Redesigning a minibinder against a periplasmic protein

The target is a periplasmic protein, or possibly one domain of it. Its site is mostly helical, with adjoining loops, and mixes hydrophobic patches with polar and charged side chains.

Target sequence: MHGRLYLIALLLAGPALASEPSRYSYDEAPTDGYMYAVRYKQAKLACESLPDDLEADYAKAMRLTKEANPEFERTFVKGLAADLRWRKPATPEDQHLECDQSQHALRVTVSLARQWFPGAW

Starting binder, 64 residues: MKEEIVSLMKEANKVEEKDPKKAVELYDKAYKLIKKEGEEDEWLYQLVVFNYMPAVFYLRFFMQ

Structure prediction before any mutation:
């Protein structure tokens, strides 16, 4: 299972336990440079290009998160080095689907950052 | 089966910001269908997991 890096990323990101939820726990939620790198890298591989507004929003989300999290760069470098050895899609339709789904992951990431840093948007 | 999995993912994408709990349920259903088939389509498995994990993270930190 060469794609297990994504499962590891979830495990690294998710220690928060259910008590009264905190929307703004810096120690747990926005700290994962690994996820930022892997999602961007996959989207760039899957798509010929990304919409300019999505690229700009994602870069801003990443900058804000990096400024708030001293561990961001260390995990980001690990994400850039991650081996995304997916099987290639068999058809142009599957390639389009992969691109659309990869862009969706970026949009969710931006949405999380908007909620985490509401004064910056 | 592939078409059903893709349809579940697209529906989950559409509802994710307004109803993240429903989105996670839809991704989980897609995931279970892949596991039932024994994960023979590694590309589709990775695609589902790639979006399932952010959905769980979103729900866990902001909508629970």
């Amino acid at each position: 299972m060469h794609g297990r890096l994504y499962l590891i990323a979830l495990l690294l990101a998710g220690p928060a336990l259910a008590s009264e939820p905190s929307r703004y726990s810096y120690d747990e939620a926005p700290t994962d440079g690994y996820m930022y790198a892997v999602r961007y890298k996959q989207a760039k591989l899957a798509c010929e290009s990304l919409p300019d507004d999505l690229e700009a929003d994602y870069a801003k989300a990443m900058r804000l998160t990096k400024e708030a999290n001293p561990e961001f760069e260390r995990t980001f470098v690990k994400g850039l080095a991650a081996d995304l050895r997916w099987r290639k899609p068999a058809t142009p339709e599957d390639q389009h689907l992969e691109c659309d789904q990869s862009q969706h992951a970026l949009r969710v990431t931006v949405s999380l950052a908007r909620q985490w840093f509401p004064g910056a948007w | 089966m592939k078409e059903e999995i893709v349809s579940l993912m697209k529906e989950a994408n559409k509802v994710e910001e307004k109803d993240p709990k429903k989105a996670v349920e839809l991704y989980d259903k897609a995931y279970k269908l892949i596991k039932k088939e024994g994960e023979e389509d590694e590309w589709l498995y990775q695609l589902v997991v790639f979006n399932y994990m952010p959905a769980v993270f979103y729900l866990r930190f902001f909508m629970q």

The structures and binding effects here all come from computation, not experiment.

Initially, binder helix 1 runs along the target from D94 to S111, while helix 3 reaches from target W86 past R39 to L112. Each design is made from the best so far, called the parent.

1. The predicted effect of K2R and E42P is much weaker binding. In the parent, binder K2 forms a salt bridge with target D94, and binder E42 grazes target M1 and R87. The variant cannot be placed reliably, so its contacts are unknown. Arginine keeps the charge, making proline in helix 3 the more suspicious change.

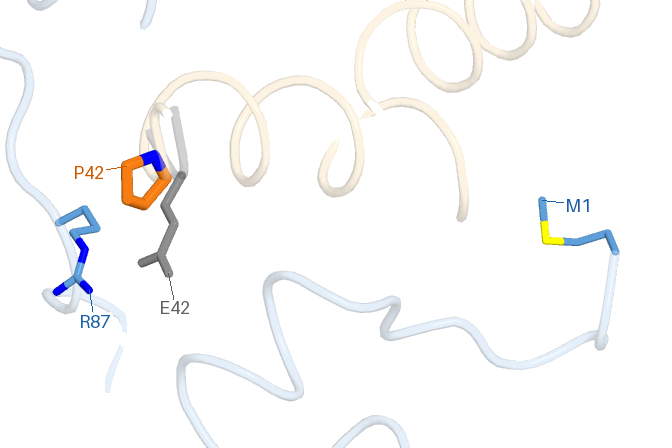
E42P is shown near target M1 and R87, with the old side chain gray, the new one orange and target residues blue. The close-ups each come from a single predicted structure, whose polar contacts are dashed; only those that persist from model to model count as bonds in the text.

2. The binder bearing V6L, E16V, M53L and Y58R is predicted to engage far less tightly than the parent. No dependable pose emerges. Valine cannot make binder E16's hydrogen bond to target H104, and arginine puts a charge where binder Y58 lies against target L112. Either could hurt, but neither is isolated.

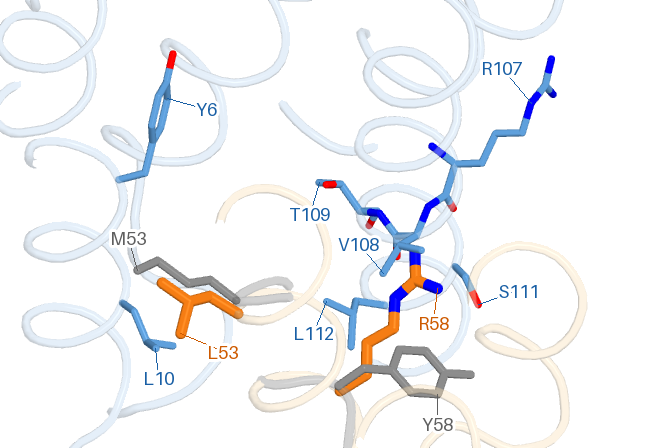
Y58R and M53L are overlaid on the parent's pose near target L10, V108, S111 and L112.

3. With Q46L in place, the binder is expected to fall far short of the parent. Binder Q46, on helix 3, rests against target G3 and W86, whereas the leucine variant has no convincing placement. Although a neighboring tryptophan might seem to invite a hydrophobic residue, this position probably needs a polar tip.

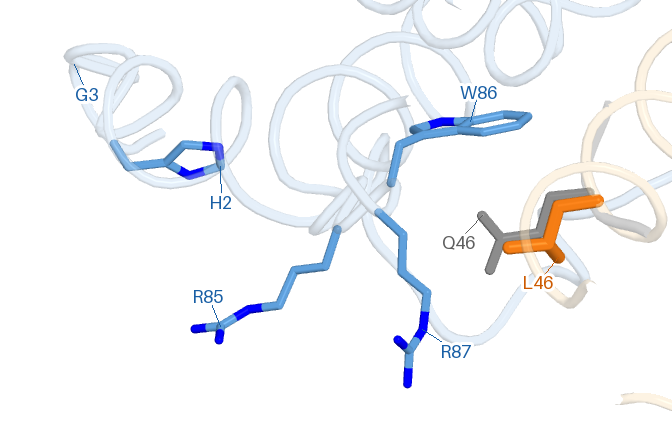
Q46L appears beside target G3, R85, W86 and R87.

4. Modeling suggests that N51D, Y58N, F62N and M63E cost a great deal of affinity. In the parent, binder N51 hydrogen-bonds to the backbone and side chain of target Q101, while binder Y58 and F62 cover target L112. The new pose is uncertain, but aspartate lacks the amide's hydrogen-bond donor, and asparagines would be poor cover for a leucine.

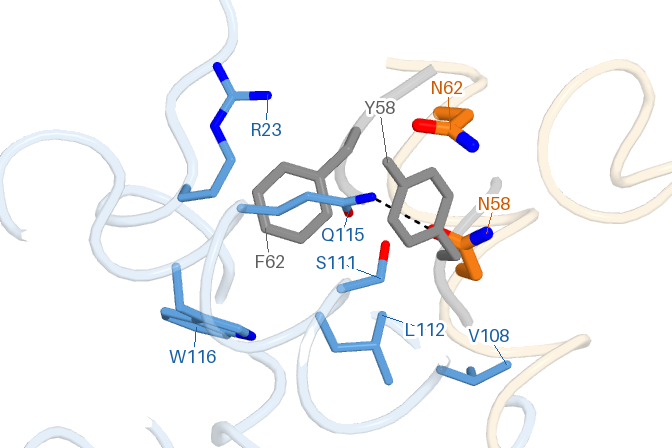
Y58N and F62N are drawn with target R23, L112, Q115 and W116.

5. L47Y with P54I is expected to weaken binding sharply. Binder L47 nestles among target W86, L97, E98 and Q101, and binder P54 meets target R39. Tyrosine may be too bulky for the leucine's niche, though without a trustworthy pose or separate changes that remains a guess.

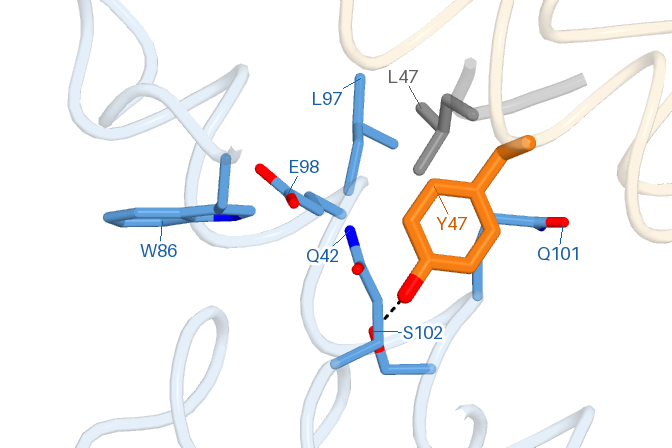
L47Y is shown among target W86, L97, E98 and Q101.

6. The binder carrying K2R, F57S, F61G and F62V is predicted to hold the target more tightly, and becomes the parent. Binder R2 keeps the salt bridge to target D94. On helix 3, F57 had leaned on target M35 and L112, and F62 on L112 and Q115; their smaller replacements make only glancing contact. The pose shifts, bringing binder N51 against target Q101 and binder Y58 against target V108. Shedding bulky rings may let the helix seat better, but no single change can take the credit.

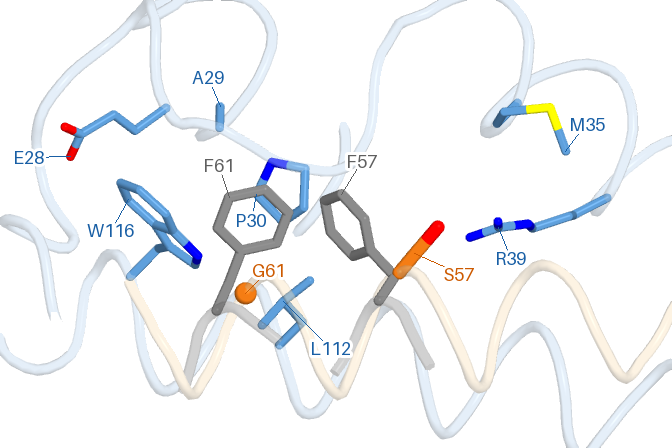
F57S and F61G appear with target P30, M35, R39, L112 and W116.

7. With N13M and L47Q, the modeled binder badly underperforms the parent. Binder M13 still touches target Q101 and H104 but loses asparagine's hydrogen bonds to both. Binder Q47 retains only target E98 from the leucine's niche, and in the shifted pose binder Y58 loses its bond to target Q115. Polarity seems mismatched at both changed positions.

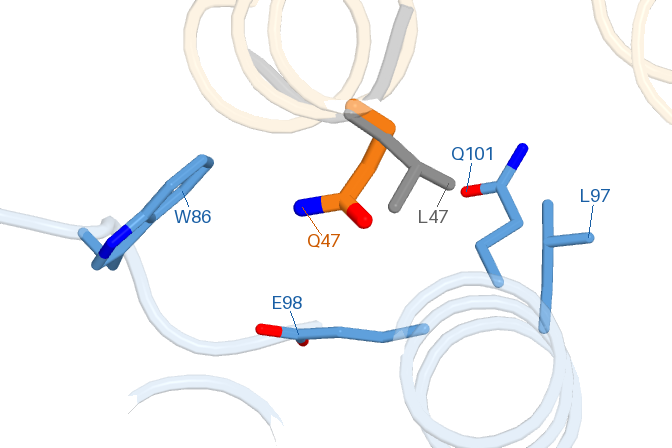
L47Q is drawn with target W86, L97, E98 and Q101.

8. Upon E42P alone, the binder loses much of its computed affinity. In this parent, binder E42 forms a salt bridge with target R87; proline keeps contact but cannot pair charges. The binder also moves, separating its W43 from target R87 and its L47 from target W86. Lost charge, a constrained backbone or both could be responsible.

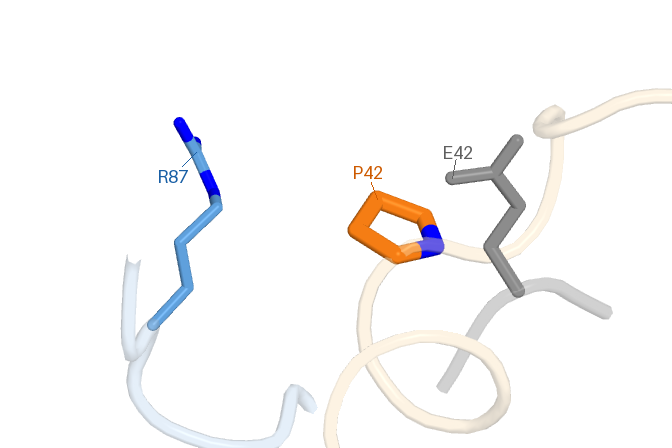
E42P is shown next to target R87.

9. The predicted result of N13S, M53Y, Y58W and Q64Y is far weaker binding. Binder S13 keeps the hydrogen bond to target Q101 but not to H104. Binder W58 holds only target L112, giving up V108, S111 and the bond to Q115. Neither new tyrosine finds a steady partner, and the pose shifts, so the added aromatic bulk apparently buys nothing.

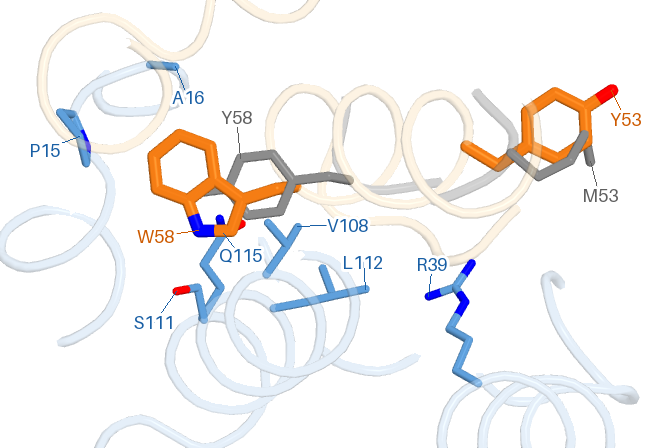
Y58W and M53Y appear with target R39, V108, L112 and Q115.

10. The binder bearing Q46K and L47M is predicted to engage more tightly than the parent, and both changes carry forward. Binder K46 stays against target W86, while its hydrogen bond moves from the backbone of target R87 to that of R85. Like glutamine, and unlike leucine, lysine offers a carbon stem ending in a donor. Binder M47 keeps all of the leucine's partners, perhaps fitting them more flexibly. Binder F50 gains contact with target V38, although binder E42 loses its salt bridge.

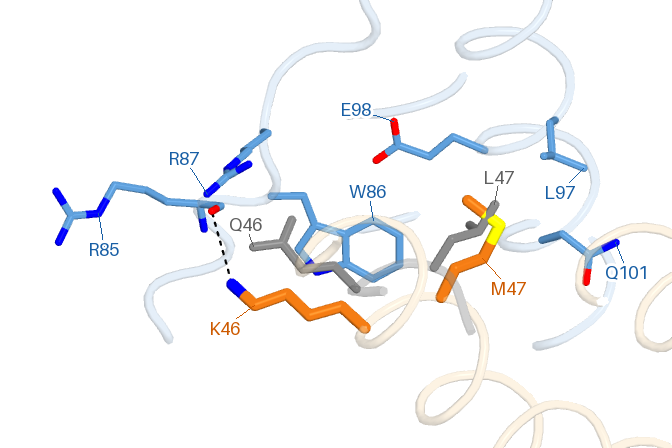
L47M and Q46K are shown with target R85, W86, R87, L97, E98 and Q101.

11. With R2I, K10D, E16R and E42G in place, the binder is expected to do far worse than the parent. Its position on the target is unresolved. Isoleucine cannot replace binder R2's salt bridge to target D94, and E16R reverses the charge of a residue bonded to target H104. Glycine might also loosen helix 3.

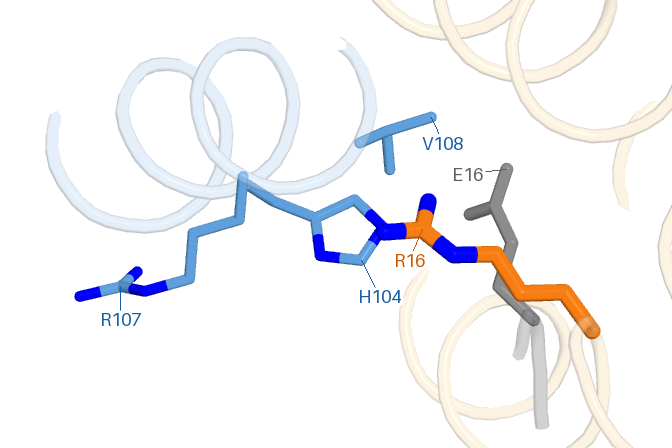
E16R is overlaid on the parent's pose beside target H104, R107 and V108.

12. Modeling suggests that N13A and E17D bring a large loss of affinity. In the parent, binder N13 hydrogen-bonds to target Q101 and H104, and binder E17 to target S111. No reliable complex is available for comparison, but alanine's side chain cannot make such bonds, and the shorter aspartate may not reach.

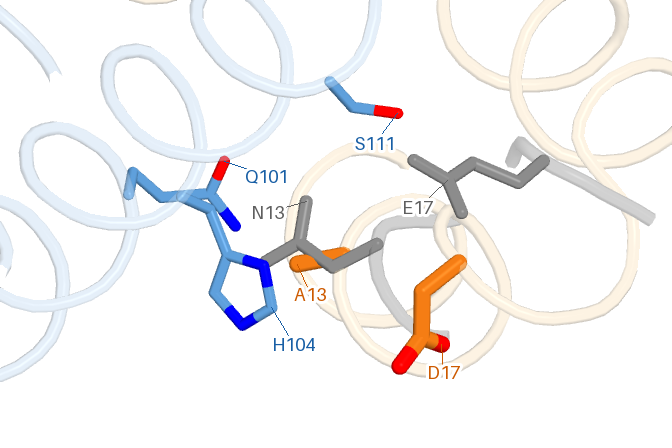
N13A and E17D are drawn with target Q101, H104 and S111.

13. R2K with E17H is expected to leave binding about as strong, so the parent stays. Binder K2 still pairs with target D94, and binder H17 still hydrogen-bonds to target S111. Both replacements preserve the original interaction, which plausibly explains the tolerance.

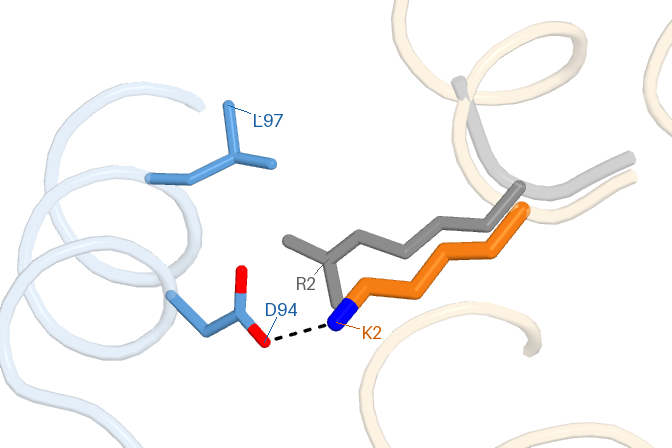
R2K appears beside target D94 and L97.

14. The binder carrying Y58T and V62R is predicted to grip much less tightly than the parent. Binder Y58 spreads across target V108, S111, L112 and Q115, whereas threonine only brushes V108 and L112. Binder R62 reaches target E28 but loses valine's backbone hydrogen bond to target Q115. Losing the ring is a plausible cause, though it is not isolated.

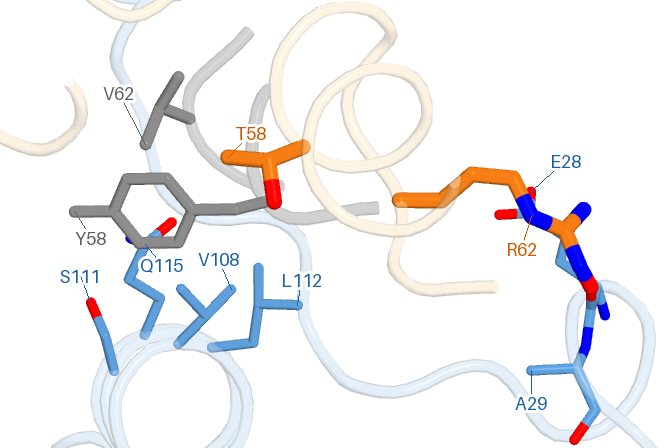
Y58T and V62R are shown with target E28, V108, L112 and Q115.

15. With Y31L, the modeled binder roughly matches the parent, and the change is not kept. This helix 2 position has no steady target contact with either side chain, consistent with a neutral result.

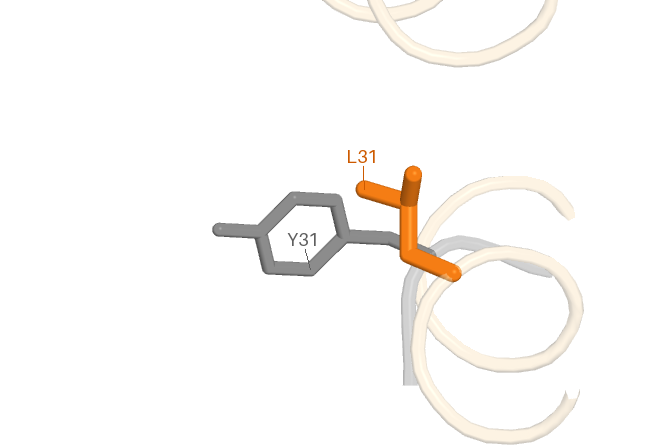
Y31L is shown with no target residue near enough to draw.

16. Upon P54V, the binder gains computed affinity, and the change is kept. Binder V54 stays against target R39 and trades target V108 for A105. On helix 1, binder M9, E16 and E17 gain packing against target Q101, H104 and S111, respectively, while some helix 3 contacts lapse. Valine restores a backbone NH within the helix, which may steady it.

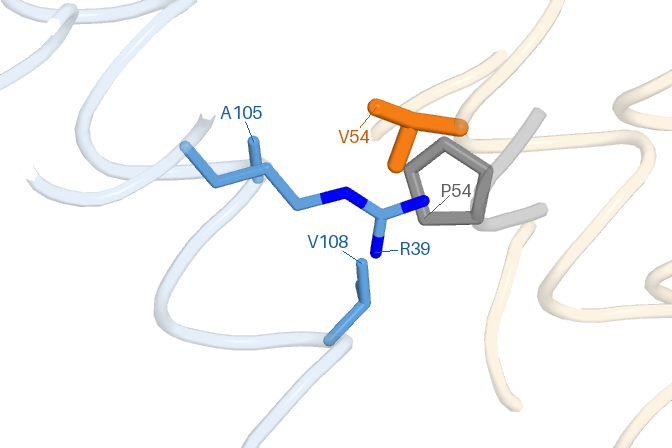
P54V is drawn with target R39, A105 and V108.

Design 16 is the best overall, carrying K2R, Q46K, L47M, P54V, F57S, F61G and F62V. It is predicted to bind far better than the start, with a confidently modeled interface.

Final binder: MREEIVSLMKEANKVEEKDPKKAVELYDKAYKLIKKEGEEDEWLYKMVVFNYMVAVSYLRGVMQ

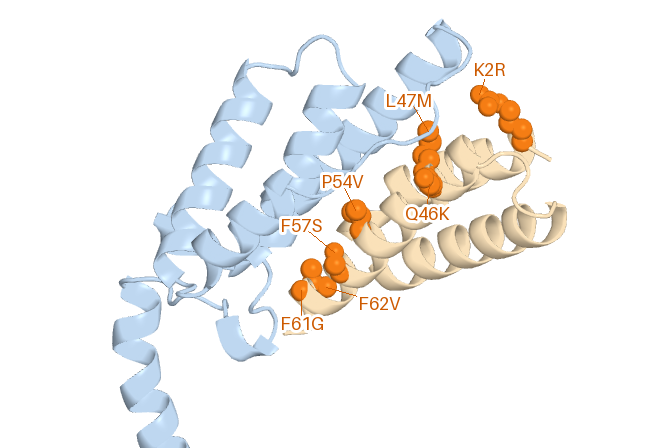
The final complex shows the target in pale blue, the binder in pale orange and side chains that differ from the start as orange spheres.

For this target, the predictions favor a hydrophobic face on binder helix 3: W43 against the target's W86 loop, methionine or leucine at 47, F50 among target R39, Q42, W86 and A105, and valine over proline at 54. They favor tyrosine at 58 to cover target V108 and L112 and bond to Q115, although it is never changed alone. Binder position 46 appears to want a long side chain with a polar tip, and 57, 61 and 62 do better small, at least as a group accompanied by K2R.

Around that face, the favored designs keep binder N13 and N51 bonded to target Q101, E16 beside target H104, a positive residue at 2 for target D94, and a hydrogen-bonding residue at 17 for target S111. The clearest things to avoid are proline at binder position 42 and leucine at 46. Combined changes also argue against stripping helix 1 of its hydrogen bonds or putting glutamine or tyrosine at 47.